Client: The target is a secreted protein from Janthinobacterium, with this sequence: MKLAALLLSTACLSAQAQAQVQPPIVLDGQYSARTDEMSLQIIGERVCFVPDKAQWSRLPRPAATHAVWFCFSNDGEARRLLRVPARQADNCGWQARARIVIDTYQAYVEQGDGNDMARLASVVKVAQPNAIACE

The starting binder is a nanobody: QLQLVESGGGLVQPGGSLRLSCEASGFTFDNYDDYWYRQAPGKQRELVAFIFFYDVALYADSVKGRFTISRDNAKNTVYLQMNSLRPEDTAIYYCAKLIFGDDTSTRYWGKGTPVTVSS

Modelled complex:
Amino acid sequence: MKLAALLLSTACLSAQAQAQVQPPIVLDGQYSARTDEMSLQIIGERVCFVPDKAQWSRLPRPAATHAVWFCFSNDGEARRLLRVPARQADNCGWQARARIVIDTYQAYVEQGDGNDMARLASVVKVAQPNAIACE
Amino acid sequence: QLQLVESGGGLVQPGGSLRLSCEASGFTFDNYDDYWYRQAPGKQRELVAFIFFYDVALYADSVKGRFTISRDNAKNTVYLQMNSLRPEDTAIYYCAKLIFGDDTSTRYWGKGTPVTVSS
């Protein structure tokens, strides 16, 4: 298993976003929890967050020419802390503005369509959620 | 009243490019998402690309790397740049805007612009 461990280490370097322990970062932005079929295929069933653009440089990643956004690695706790409403048949998810505290940021550094991840440590405030209308 | 008008469709050869525009009028700019859908003959309408929140752009697998969605807020216009077009991209393309109010949202649709990719 020593040779397999070496191969796994190589695969980890090529497939895994780098996890970092950092000071907590306070962010203003908007969460999204989408449940329509196409969003689930593209985004997955996760709560994700887009910080306000002025705050993108606070995140431990190389500067990007595209939007900085991430999903919560502790999705179940994030749903509870952000008070994400329960899934309902007559809408396709929820979004709201929030001020949050994150740690443990993992930048996605491979080529492709992966996304960054972060742990939600706490919620300073969250606005009333807006239902996302289905098509 | 919000109106969405697409333009820029037409006939193009495989490998060509088109840029679709979706101009909005009667719109306020608080909280909304922008979408491009397409519907080919005999098929269900499918999501091609969307921008949610601020400027997070996501794409259907079939168009990744070829299509780019963008906004120009000064012109109230959303674009779909379509490169390396293929015959299977032939469809009517619709823009849509999801407008968020207090605790509700409403999806508005454009009339559509036809795109034909053929030799």

Where do they meet?

Consultant: The nanobody's CDR1 faces target R34, while CDR2 covers a largely hydrophobic patch including target I42, I43, V50 and W69. CDR3 runs along the target's C-terminal stretch, N130 to E135. All structures and outcomes here are computed, not measured experimentally. Numbering is sequential along each chain, without an antibody scheme. Each candidate is compared with the working design, the best so far.

Client: What does F52I do in CDR2?

Consultant: Predicted binding is much weaker. F52 lies against target R34, whereas the isoleucine candidate has no reliable pose. A flat ring probably suits arginine's side chain better than a branched aliphatic group does.

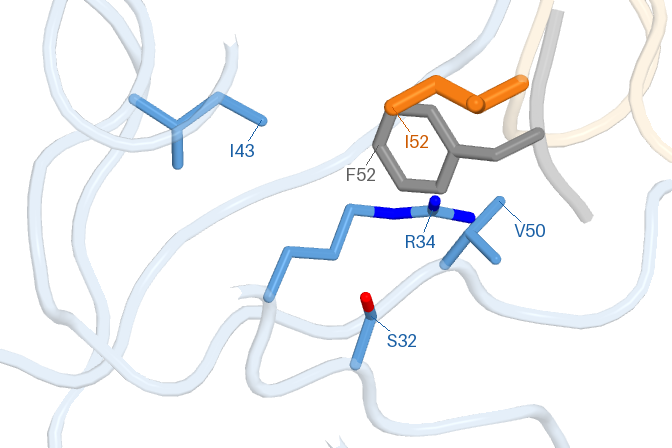
F52I near target S32, R34, I43 and V50, with the old side chain gray, the new one orange and target residues blue. The close-ups each come from a single predicted structure, whose polar contacts are dashed; the discussion ignores those that don't recur across predictions.

Client: And G101P, in CDR3?

Consultant: It ranks far worse. The G101 backbone hydrogen-bonds to target N130, and with proline the binder cannot be placed confidently. Proline lacks an amide hydrogen and restricts the backbone, either of which could upset this loop.

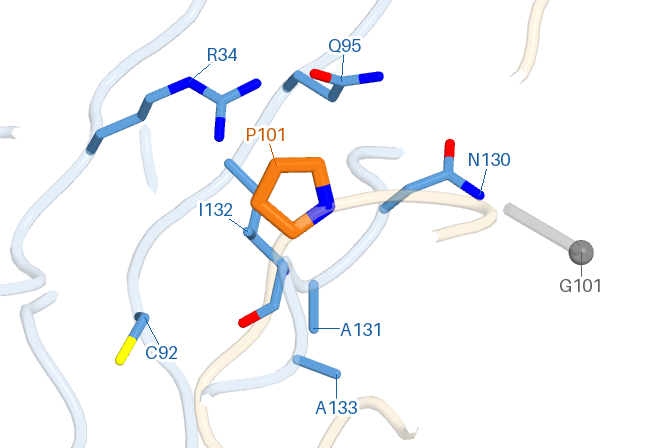
G101P laid onto the earlier design's pose, with target Q95, N130, A131 and I132.

Client: How does N31Q fare in CDR1?

Consultant: It is predicted to bind more weakly. N31 only grazes target Q30 and Q95. Glutamine carries the same amide one carbon farther out, but its pose is uncertain, and these sparse contacts do not explain the loss.

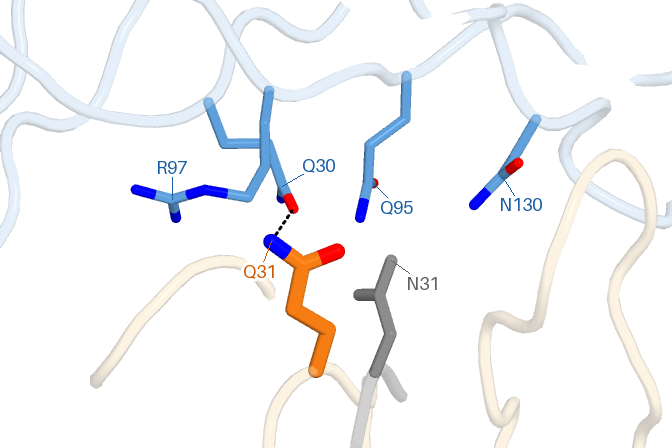
N31Q with target Q30, Q95, R97 and N130.

Client: What about V56L in CDR2?

Consultant: Predicted binding is greatly reduced. V56 rests against target W69, and no dependable pose emerges with leucine. Both are hydrophobic, so the likely problem is leucine's extra length or different branching.

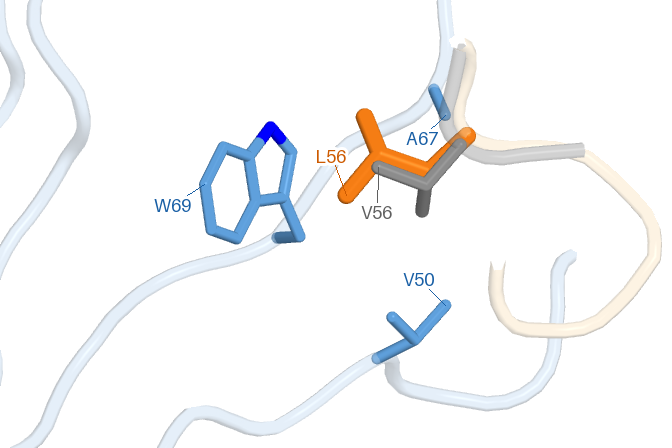
V56L laid onto the earlier design's pose, with target V50, A67 and W69.

Client: What happens with D103G in CDR3?

Consultant: It is predicted to bind much more tightly and becomes the working design. D103 only skims target residues Q128 to A131. G103 hydrogen-bonds through its backbone to target N130 and pairs with the backbone of target A131. Meanwhile, binder G101 and D102 give up their bonds to target N130, and binder L98 leaves target A133. Glycine's flexibility may let the loop settle more favorably along this stretch.

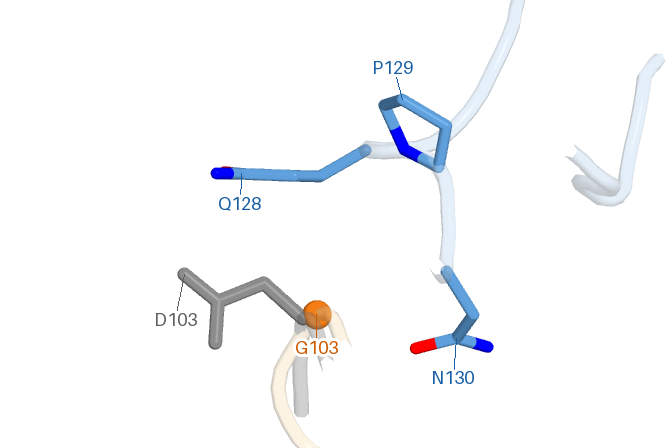
D103G with target Q128, P129 and N130.

Client: And D33E in CDR1?

Consultant: Predicted binding is stronger, so the working design now carries D33E/D103G. Both acids form a salt bridge with target R34, but glutamate's extra carbon may allow better geometry. Binder F52 also gains contact with target W69, while binder F53 loses target Y31.

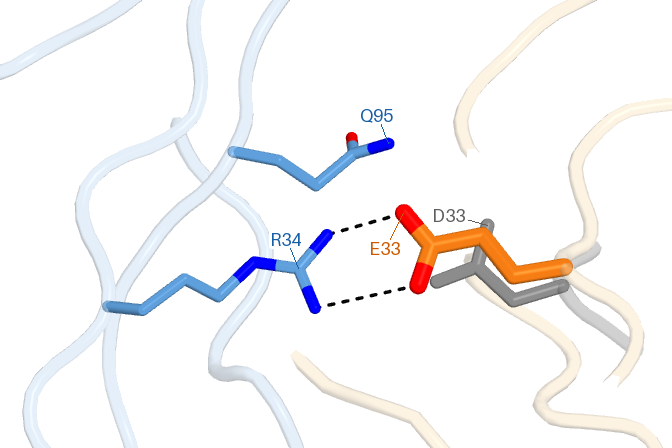
D33E with target R34 and Q95.

Client: How does R107F in CDR3 compare?

Consultant: It ranks worse. R107 hydrogen-bonds to the backbone of target A133 and lies against target E135. Phenylalanine touches both, plus target C134, but cannot make that bond. Losing a positive charge near the target's acidic end may also matter.

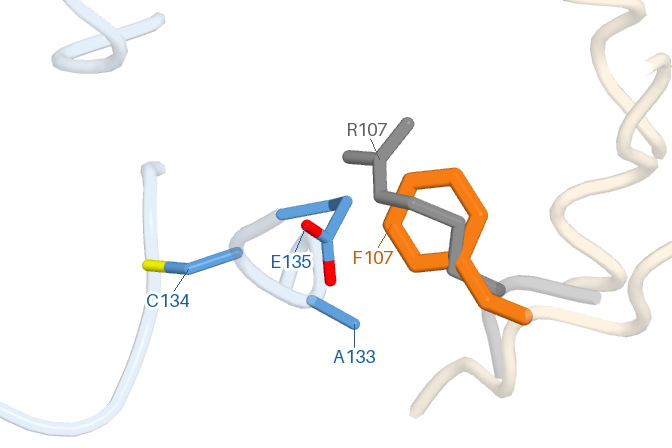
R107F with target A133, C134 and E135.

Client: What does F50E do in CDR2?

Consultant: It is predicted to weaken binding sharply. F50 sits against target I42 and I43, and the glutamate candidate has no trustworthy pose. Two isoleucines offer a carboxylate nothing in return for shedding water, which plausibly explains the loss.

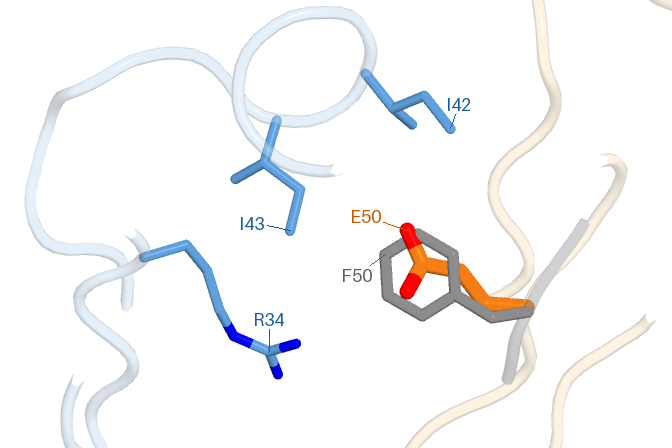
F50E laid onto the earlier design's pose, with target R34, I42 and I43.

Client: Back in CDR3, what about R107N?

Consultant: Predicted binding is much weaker. Where arginine reaches target A133 and E135, asparagine leaves the binder's placement unresolved. It can donate hydrogen bonds, but it is neutral and probably too short to stand in for arginine.

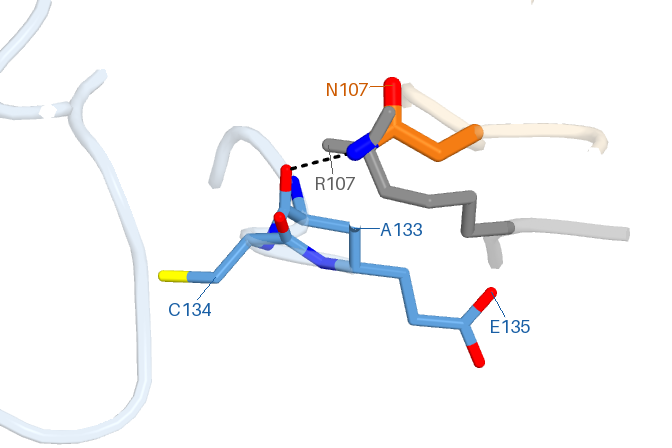
R107N with target A133, C134 and E135.

Client: And T104G, in the same loop?

Consultant: Predicted binding is essentially unchanged, and the working design keeps T104. Either residue only brushes target N130 and A131, suggesting that this side chain contributes little. Binder F52 loses its contact with target W69 at no evident cost.

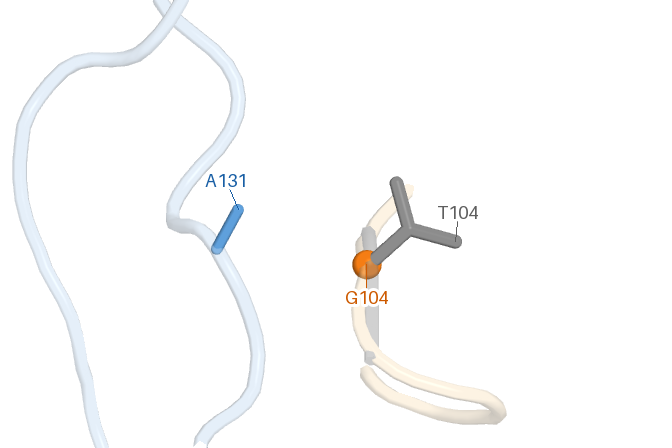
T104G with target A131.

Client: What does G103S do next door?

Consultant: It is predicted to bind more weakly. Serine keeps both backbone bonds to target N130 and A131, and binder L98 regains target A133, so the contacts do not account for the drop. Since glycine outranks both serine and aspartate, the loop may favor a conformation that is easiest without a side chain.

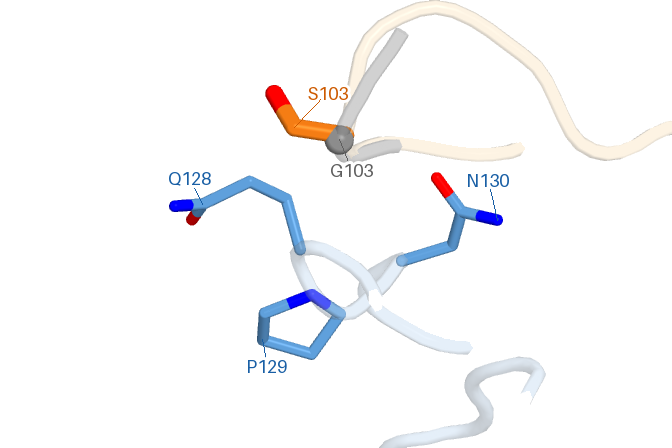
G103S with target Q128, P129 and N130.

Client: How about Y59M in CDR2?

Consultant: It ranks about the same and is not carried forward. Tyrosine and methionine each make only glancing contact with target I42, so the ring appears to add little to the interface.

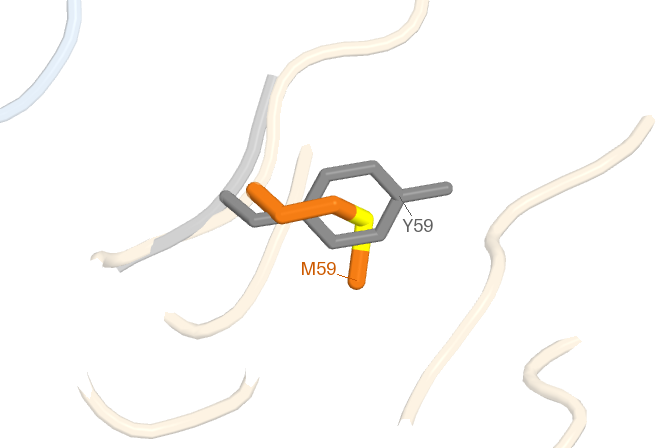
Close-up of the binder edit Y59M.

Client: What happens with F100G in CDR3?

Consultant: Predicted binding is greatly reduced. F100 nestles against target Q95, N130 and I132, while glycine scarcely reaches N130. The hydrogen bonds from binder Y35 to target R34 and from the binder S105 side chain to target A131 also disappear. S105 gains a backbone bond to target A133, but binder R107 comes close to the like-charged target R34. The ring probably supports its neighbors as well as providing contact.

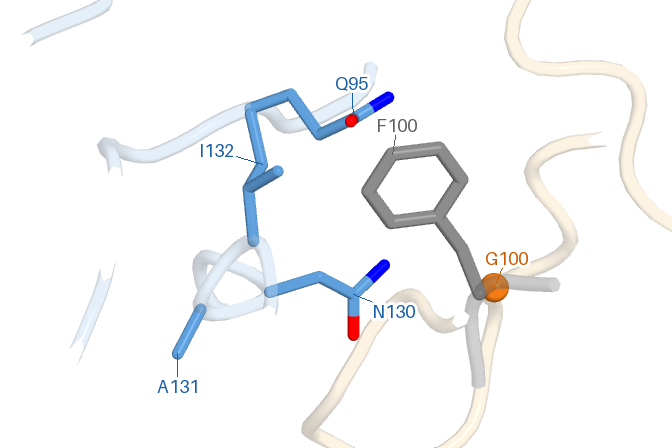
F100G with target Q95, N130, A131 and I132.

Client: And F100L?

Consultant: It also ranks far worse. The pose shifts, leaving leucine only lightly touching target Q30 and R34. CDR2 picks up some contacts, but binder N31 and Y35 lose their hydrogen bonds to target Q95 and R34, and binder K64 loses its salt bridge to target D113. Hydrophobicity alone seems insufficient without the ring's size and flat shape.

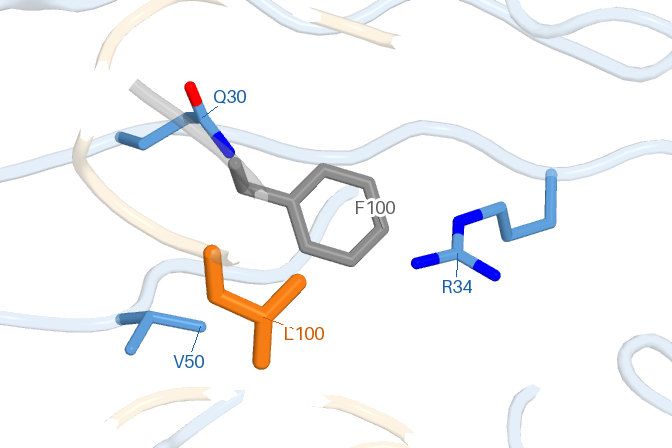
F100L with the old binder laid onto the new pose, showing target Q30, R34 and V50.

Client: What about S105Q in CDR3?

Consultant: It is predicted to bind far more weakly. S105 pairs backbone to backbone with target A131, while its hydroxyl bonds to the backbone of target A131 and A133. Glutamine yields no convincing pose, and is probably too long for such closely spaced chains.

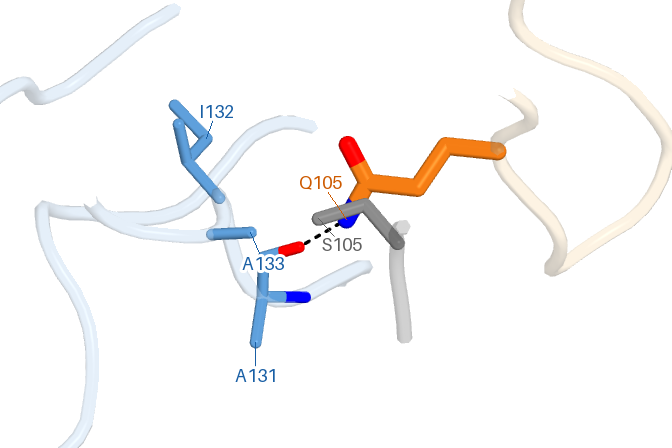
S105Q with target A131, I132 and A133.

Client: How does R107L fare?

Consultant: Predicted binding is much weaker. Arginine's contacts with target A133 and E135 vanish, and leucine finds no stable partner. The binder shifts, its Y37 leaves target E135, and its G103 and S105 lose their backbone pairing with target A131. Arginine may help hold CDR3 in register, a role that phenylalanine's broad contact partly fills but leucine and asparagine do not.

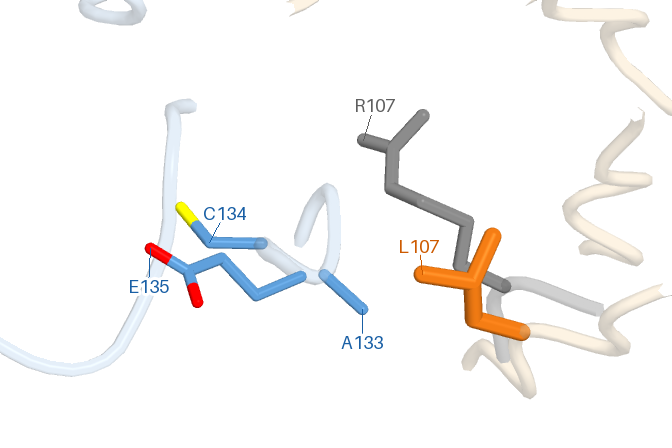
R107L with target A133, C134 and E135.

Client: Which design ranks best overall?

Consultant: The one carrying D33E/D103G, which ranks far better than the start and has a confidently predicted interface. Its sequence is: QLQLVESGGGLVQPGGSLRLSCEASGFTFDNYEDYWYRQAPGKQRELVAFIFFYDVALYADSVKGRFTISRDNAKNTVYLQMNSLRPEDTAIYYCAKLIFGDGTSTRYWGKGTPVTVSS

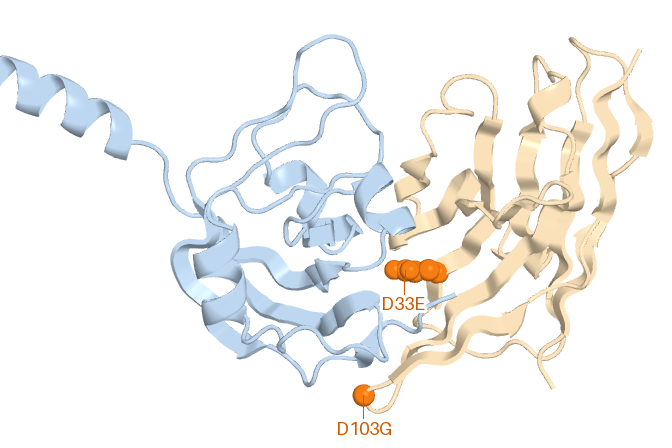
The whole final complex, with the target pale blue, the binder pale orange and the D33E/D103G positions as orange spheres.

Client: So what does this target want from a binder?

Consultant: The predictions favor a CDR3 that hydrogen-bonds closely along target N130 to A133, with glycine at binder position 103, a small hydroxyl at 105 and arginine at 107, supported by phenylalanine at 100. Around target R34, they favor glutamate over aspartate at binder position 33, alongside binder Y35 and a ring at 52. The target's hydrophobic patch is best matched by binder F50 and a compact valine at 56.

Binder positions 59 and 104 each tolerate the one replacement tried. The predictions disfavor proline at 101, an acid at 50, longer side chains at 31, 56 or 105, serine or aspartate at 103, and giving up the arginine at 107 or the rings at 52 and 100.